Mutational analysis of a minibinder against an aminomethyltransferase folate-binding domain

The target was an aminomethyltransferase folate-binding domain-containing protein from Actinomycetota, and the starting design was an 89-residue minibinder.

Target sequence: MNHKDVVRVTGADTWSFLQSLLSQDVLGMEQGERRSALMLTPQGKVEVLLGVVREGDDALLDTDAGWGEALKDVLSRYKIRTAVEVNLESLGEPPDASSELERIREGTPRMGFDLDSAVIPQEAALEIESVSFTKGCFVGQELVCRIDSRGHVNRHLRLITNSSGITLVKGESLLQDGKVVGEVTSSAPGFALGYVRREVEIGSTLEVSGTVVKVLERPVAT

Starting design: HHHHFSKEELEELAEYLFEYVEEDLEEEYEEAYEEDYYYEFDDDDDDFDYLIYLQFQTLLYVLAQQNPYFTDEDIYYMLEIMMNLFKKR

The binder met the target through two helices, a short strand and the adjoining loops. Helix 1 ran past target I80, R77, Y78, P42 and Q43. Helix 2 set V62 against target S20, C137, F138 and V139, and T58 against target Q141 and E142. Binder Y38, E40 and D42 paired through their backbones with target N154, H152 and R150, while Y39 and F41 lay on a patch around target L143 and I147.

All structures and changes in binding described here were predicted by computation, and none was confirmed by measurement. Each design was made from, and compared with, the best one so far, called the template.

1. For the L13K design, the predicted affinity declined. L13, in helix 1, had rested against target I80. Lysine still reached that residue, but it brought a charge to a hydrocarbon contact, which probably suited leucine better. A distant salt bridge from binder D46 to target R150 also disappeared. The starting design remained the template.

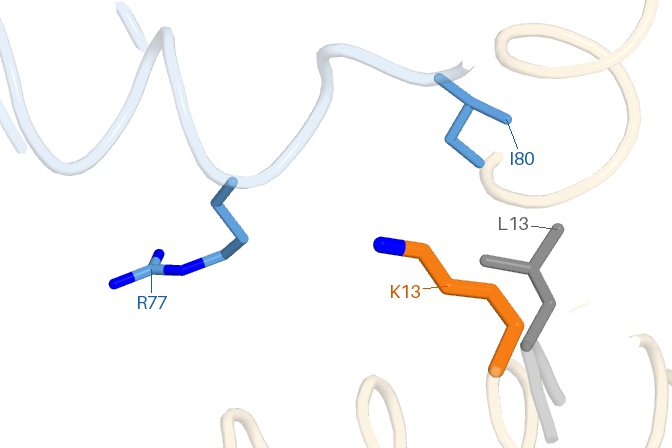
L13K beside target R77 and I80, with the old side chain in gray, the new one in orange and the target's residues in blue. Dashes in these pictures mark polar contacts in a single prediction; the text follows the consensus of the predictions, so the two can differ.

2. The H3E design was built from the template and was predicted to be neither a stronger nor a weaker binder. This residue, in the N-terminal loop, hydrogen-bonded to target R81 through its backbone, which either side chain allowed. The glutamate formed no salt bridge with that arginine, and binder Y37 lost its backbone bond to target R197. The mutation was not kept.

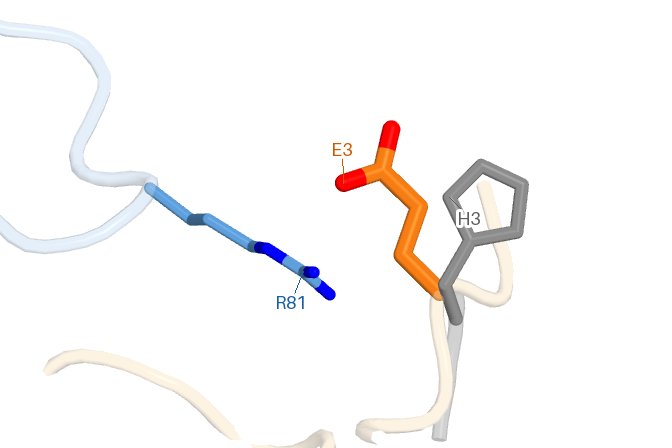
H3E beside target R81.

3. Our model estimated that E40T did not appreciably change binding. Threonine, which is generally comfortable in strands, preserved the backbone pairing with target H152 and exchanged a further hydrogen bond to that histidine for one to target N154. The pairing plausibly mattered more than the side chain, and the template kept E40.

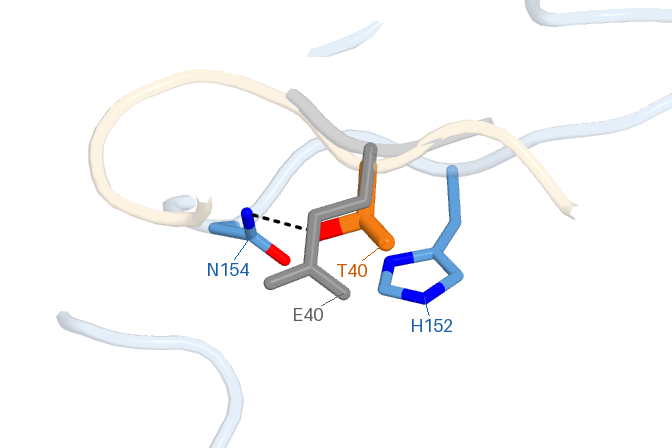
E40T with target H152 and N154.

4. Computed for L25T was essentially unaltered binding. L25, in helix 1, had only grazed target Q43, whereas threonine hydrogen-bonded to it. Meanwhile, binder E28 lost contact with target Q43 and binder E31 lost its salt bridge to target K45. The gain and the losses may have cancelled, and the mutation was set aside.

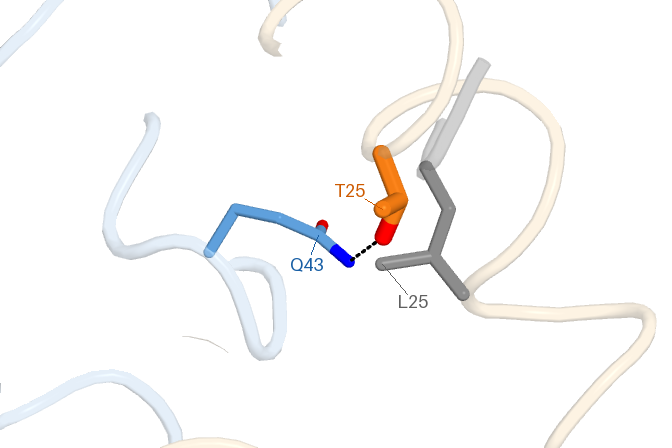
L25T beside target Q43.

5. The V62D form of the binder was predicted to grip the target far less tightly. Valine had nestled against target S20, C137, F138 and V139, but the mutant could not be placed on the target with any certainty. A likely cause was the cost of stripping water from a carboxylate in such a nonpolar site. V62 was retained.

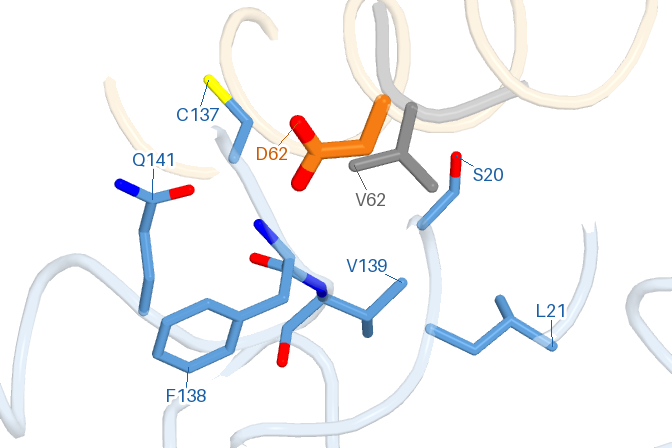
V62D among target S20, L21, C137, F138, V139 and Q141.

6. For the Q65M design, the computed affinity held steady. About one helical turn beyond V62, both glutamine and methionine merely brushed target S20 and C137. With so little contact, a more hydrophobic side chain apparently had little to bury. The template was unchanged.

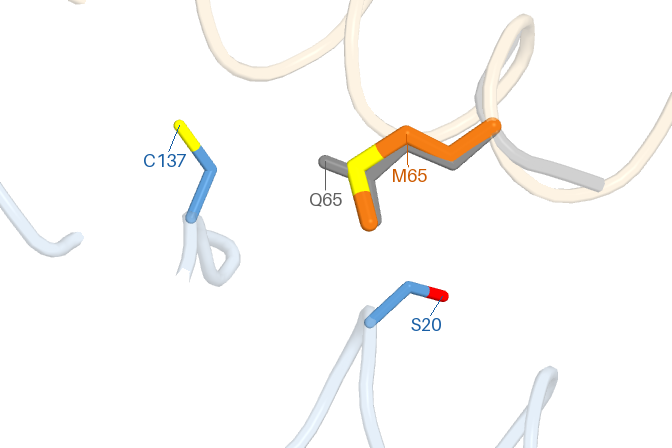
Q65M near target S20 and C137.

7. The L25M design, made from the same template, was predicted to bind about equally well. The longer, flexible methionine made fuller contact with target Q43 than leucine had. Elsewhere, binder E40 lost a hydrogen bond to target H152, and binder D46 lost its salt bridge to target R150. As with threonine, closer contact at position 25 brought no net benefit, so leucine stayed.

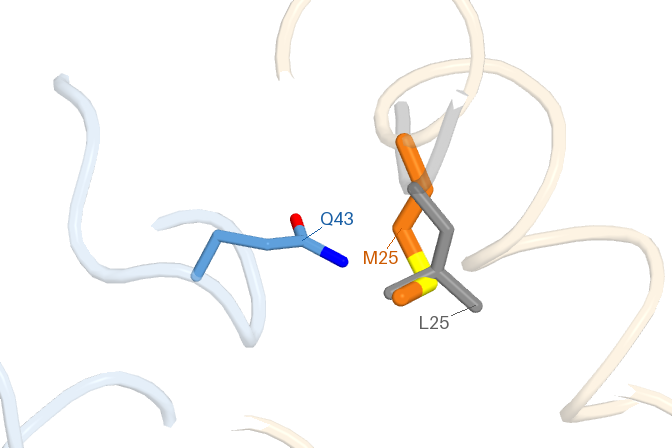
L25M beside target Q43.

8. Our model estimated that Y20I boosted binding. The helix 1 tyrosine had lain against target R77 and Y78 and hydrogen-bonded to target E47 and Y78. Isoleucine kept only the contact with R77, and binder Y39 drew away from target I147. However, binder Y16 and Q65 gained hydrogen bonds to the backbone of target R77 and C137, respectively. The smaller side chain may have let both helices settle more favorably, repaying the loss of its own hydrogen bonds. This design became the template.

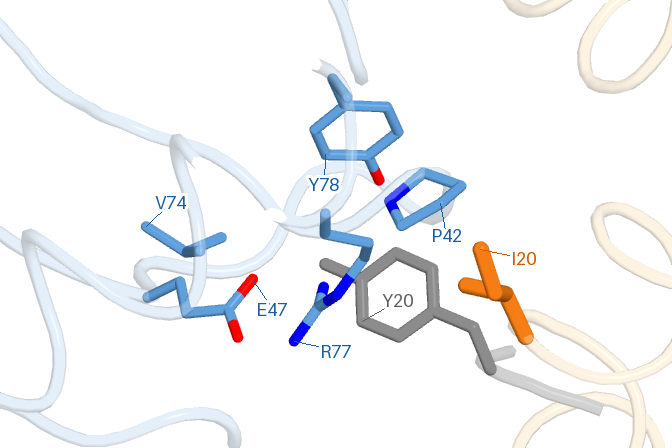
Y20I among target P42, E47, V74, R77 and Y78.

9. Computed for V62W was much weaker binding. Tryptophan replaced the valine seated against target S20 and C137 to V139, and no reliable binding arrangement emerged. Since tryptophan is hydrophobic, bulk was the probable obstacle. Together with V62D, this suggested a site that was selective for both size and polarity. The mutation was discarded.

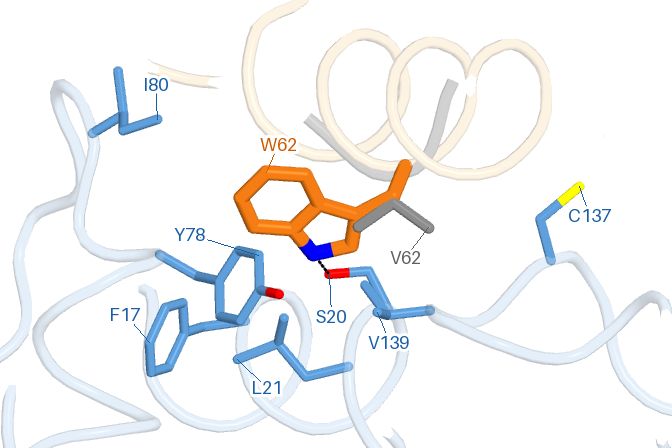
V62W among target F17, S20, L21, Y78, I80, C137 and V139.

10. The Y38H form was expected to grip the target about as tightly as the template. Histidine, in the loop just before the strand, kept the backbone pairing with target N154, added contact with target I120 and hydrogen-bonded to target E123. Nearby, binder Y37 replaced D36 in bonding to target N154 and let go of target R197, while binder Y39 regained target I147. This reshuffling gave no clear advantage, and Y38 remained.

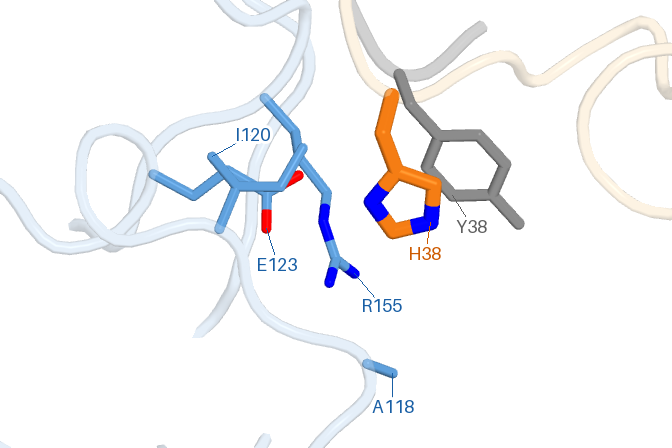
Y38H with target A118, I120, E123 and R155.

11. For the design combining I20K, E28K, Y39K and V62Y, the predicted affinity declined steeply. In the template, these positions had touched target R77, Q43, the I120 and L143 patch, and the site around F138, respectively. The mutant's position on the target was too uncertain to assign new contacts. A bulky ring at position 62 echoed V62W, but lysine could also have been unwelcome beside an arginine or on a hydrophobic patch. No single mutation could be blamed, and none was kept.

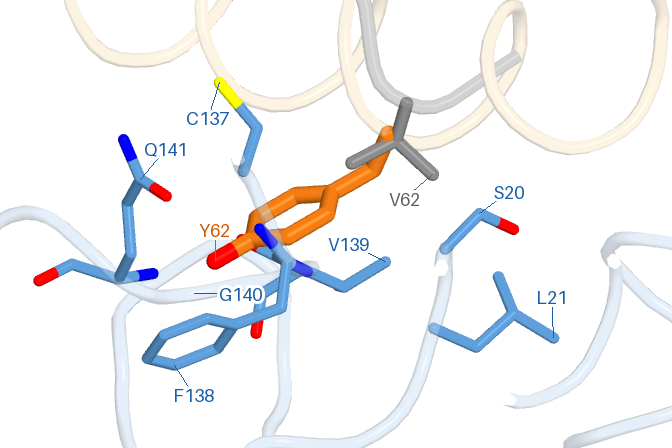
V62Y, with the variant laid onto the earlier design's pose, among target S20, L21 and C137 to Q141.

12. A design carrying H1G, H4P, T58N and L63I was built from the template and was predicted to be the stronger binder. In helix 2, T58 had touched target Q141 and hydrogen-bonded to target E142. Asparagine stayed against Q141 but bonded instead to the backbone of target F138, a task well suited to its amide. I63 preserved the leucine's contact with target I80. At the N-terminus, G1 and P4 only skimmed target R81; H1 had made no stable contact, and H4's backbone bond to that arginine was lost. Binder Y39 and Q65 also settled against target I147 and C137, respectively. N58 was a plausible contributor, but its effect was not isolated. All four mutations entered the template.

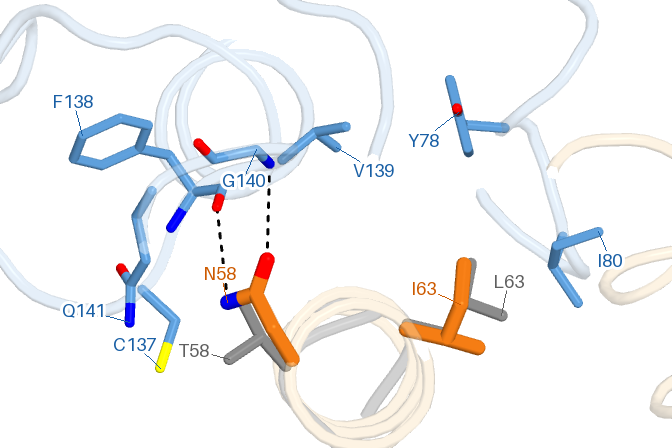
T58N and L63I with target Y78, I80 and C137 to Q141.

13. Our model estimated that D24S, Y38A, E40R and D42E together left binding about the same. S24, in helix 1, added a hydrogen bond to the aspartate's contact with target Q43, and binder Q55 also bonded to that glutamine. A38 gave up contact with target R155 and R40 lost a hydrogen bond to target H152, while binder Y37 and Q65 loosened from target R197 and C137. Yet positions 38, 40 and 42 all kept their backbone pairing, which probably explained the tolerance, although opposing effects could have been hidden. The template stood.

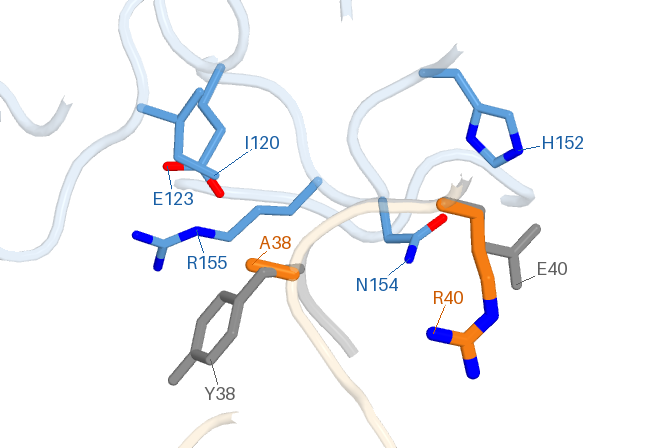
E40R and Y38A with target I120, E123, H152, N154 and R155.

14. Computed for D24G was tighter binding. Aspartate had pressed against target Q43, whereas glycine scarcely reached it. Binder Q55, in helix 2, now touched target P42 and hydrogen-bonded to target Q43. Glycine usually destabilizes a helix, but removing the side chain may have made room for this target loop. The Q55 hydrogen bond had also appeared in design 13 without a net gain, so it was probably not the whole explanation. D24G was carried forward.

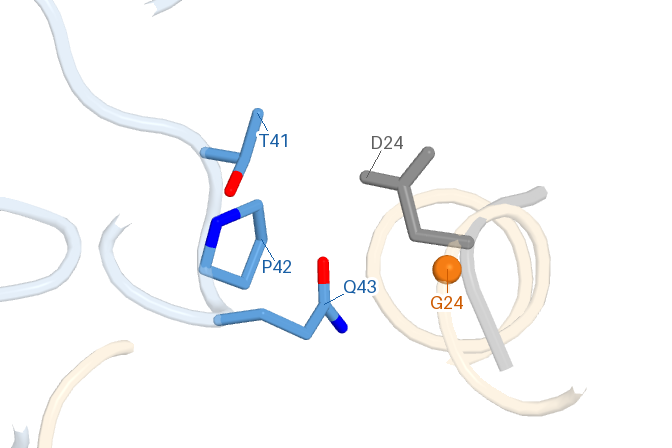
D24G beside target T41, P42 and Q43.

15. The Y38H form of this newer template was predicted to grip the target just as tightly as its parent. Histidine again hydrogen-bonded to target E123 and kept the backbone pairing with target N154, while the tyrosine's contact with target R155 vanished. One side-chain interaction seemed about as useful as the other, and tyrosine was retained.

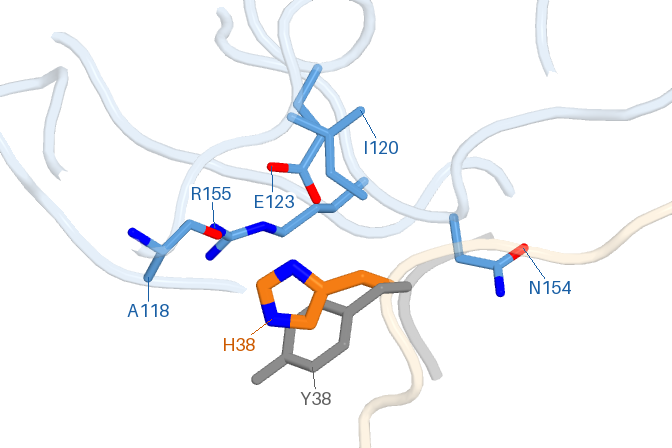
Y38H with target A118, I120, E123, N154 and R155.

16. For the design with E31R, Y38F, E40K and L54R, the modelled affinity held steady. R31 replaced a salt bridge to target K45 with a pairing of like charges, but binder E28 took over that bridge. In helix 2, R54 added a salt bridge to the leucine's contact with target E142. F38 behaved like tyrosine, and K40 kept its backbone pairing with target H152 but lost the additional hydrogen bond and the contact with target N154. Binder Q55 also left target P42. Gains and losses may have balanced, and none of these mutations was adopted.

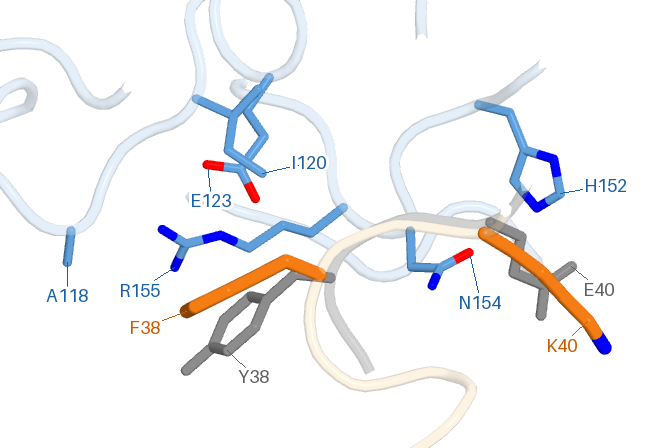
Y38F and E40K with target A118, I120, E123, H152, N154 and R155.

Design 14 was the best overall, carrying H1G, H4P, Y20I, D24G, T58N and L63I. Its interface was modelled with confidence, and it was predicted to bind far better than the starting design.

Final design: GHHPFSKEELEELAEYLFEIVEEGLEEEYEEAYEEDYYYEFDDDDDDFDYLIYLQFQNLLYVIAQQNPYFTDEDIYYMLEIMMNLFKKR

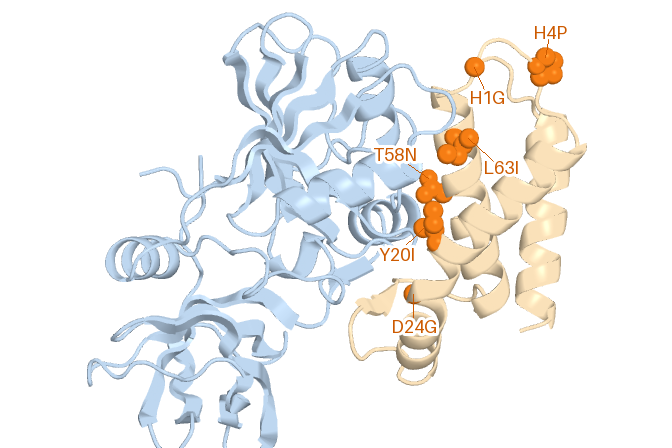
The whole final complex, with the target in pale blue, the binder in pale orange and the side chains that differ from the start as orange spheres.

The predictions favored a compact nonpolar side chain at binder position 62, against target C137 to V139, and leucine over lysine at position 13, against target I80. Along helix 1 they favored smaller residues: isoleucine at 20, which finally rested on target P42, R77 and Y78, and glycine at 24, beside target Q43. The best design also used the amides N58, Q65 and Q66 to bond to the target backbone, and the aromatics Y39 and F41 to cover the patch around target I147, although their separate contributions were not established. Positions 38, 40 and 42 appeared to need backbone pairing with target N154, H152 and R150 more than any particular side chain, and extra contacts from position 25 or 38 earned no predicted gain. The changes most clearly disfavored were a negative charge or a bulky ring at position 62, followed by a positive charge at position 13.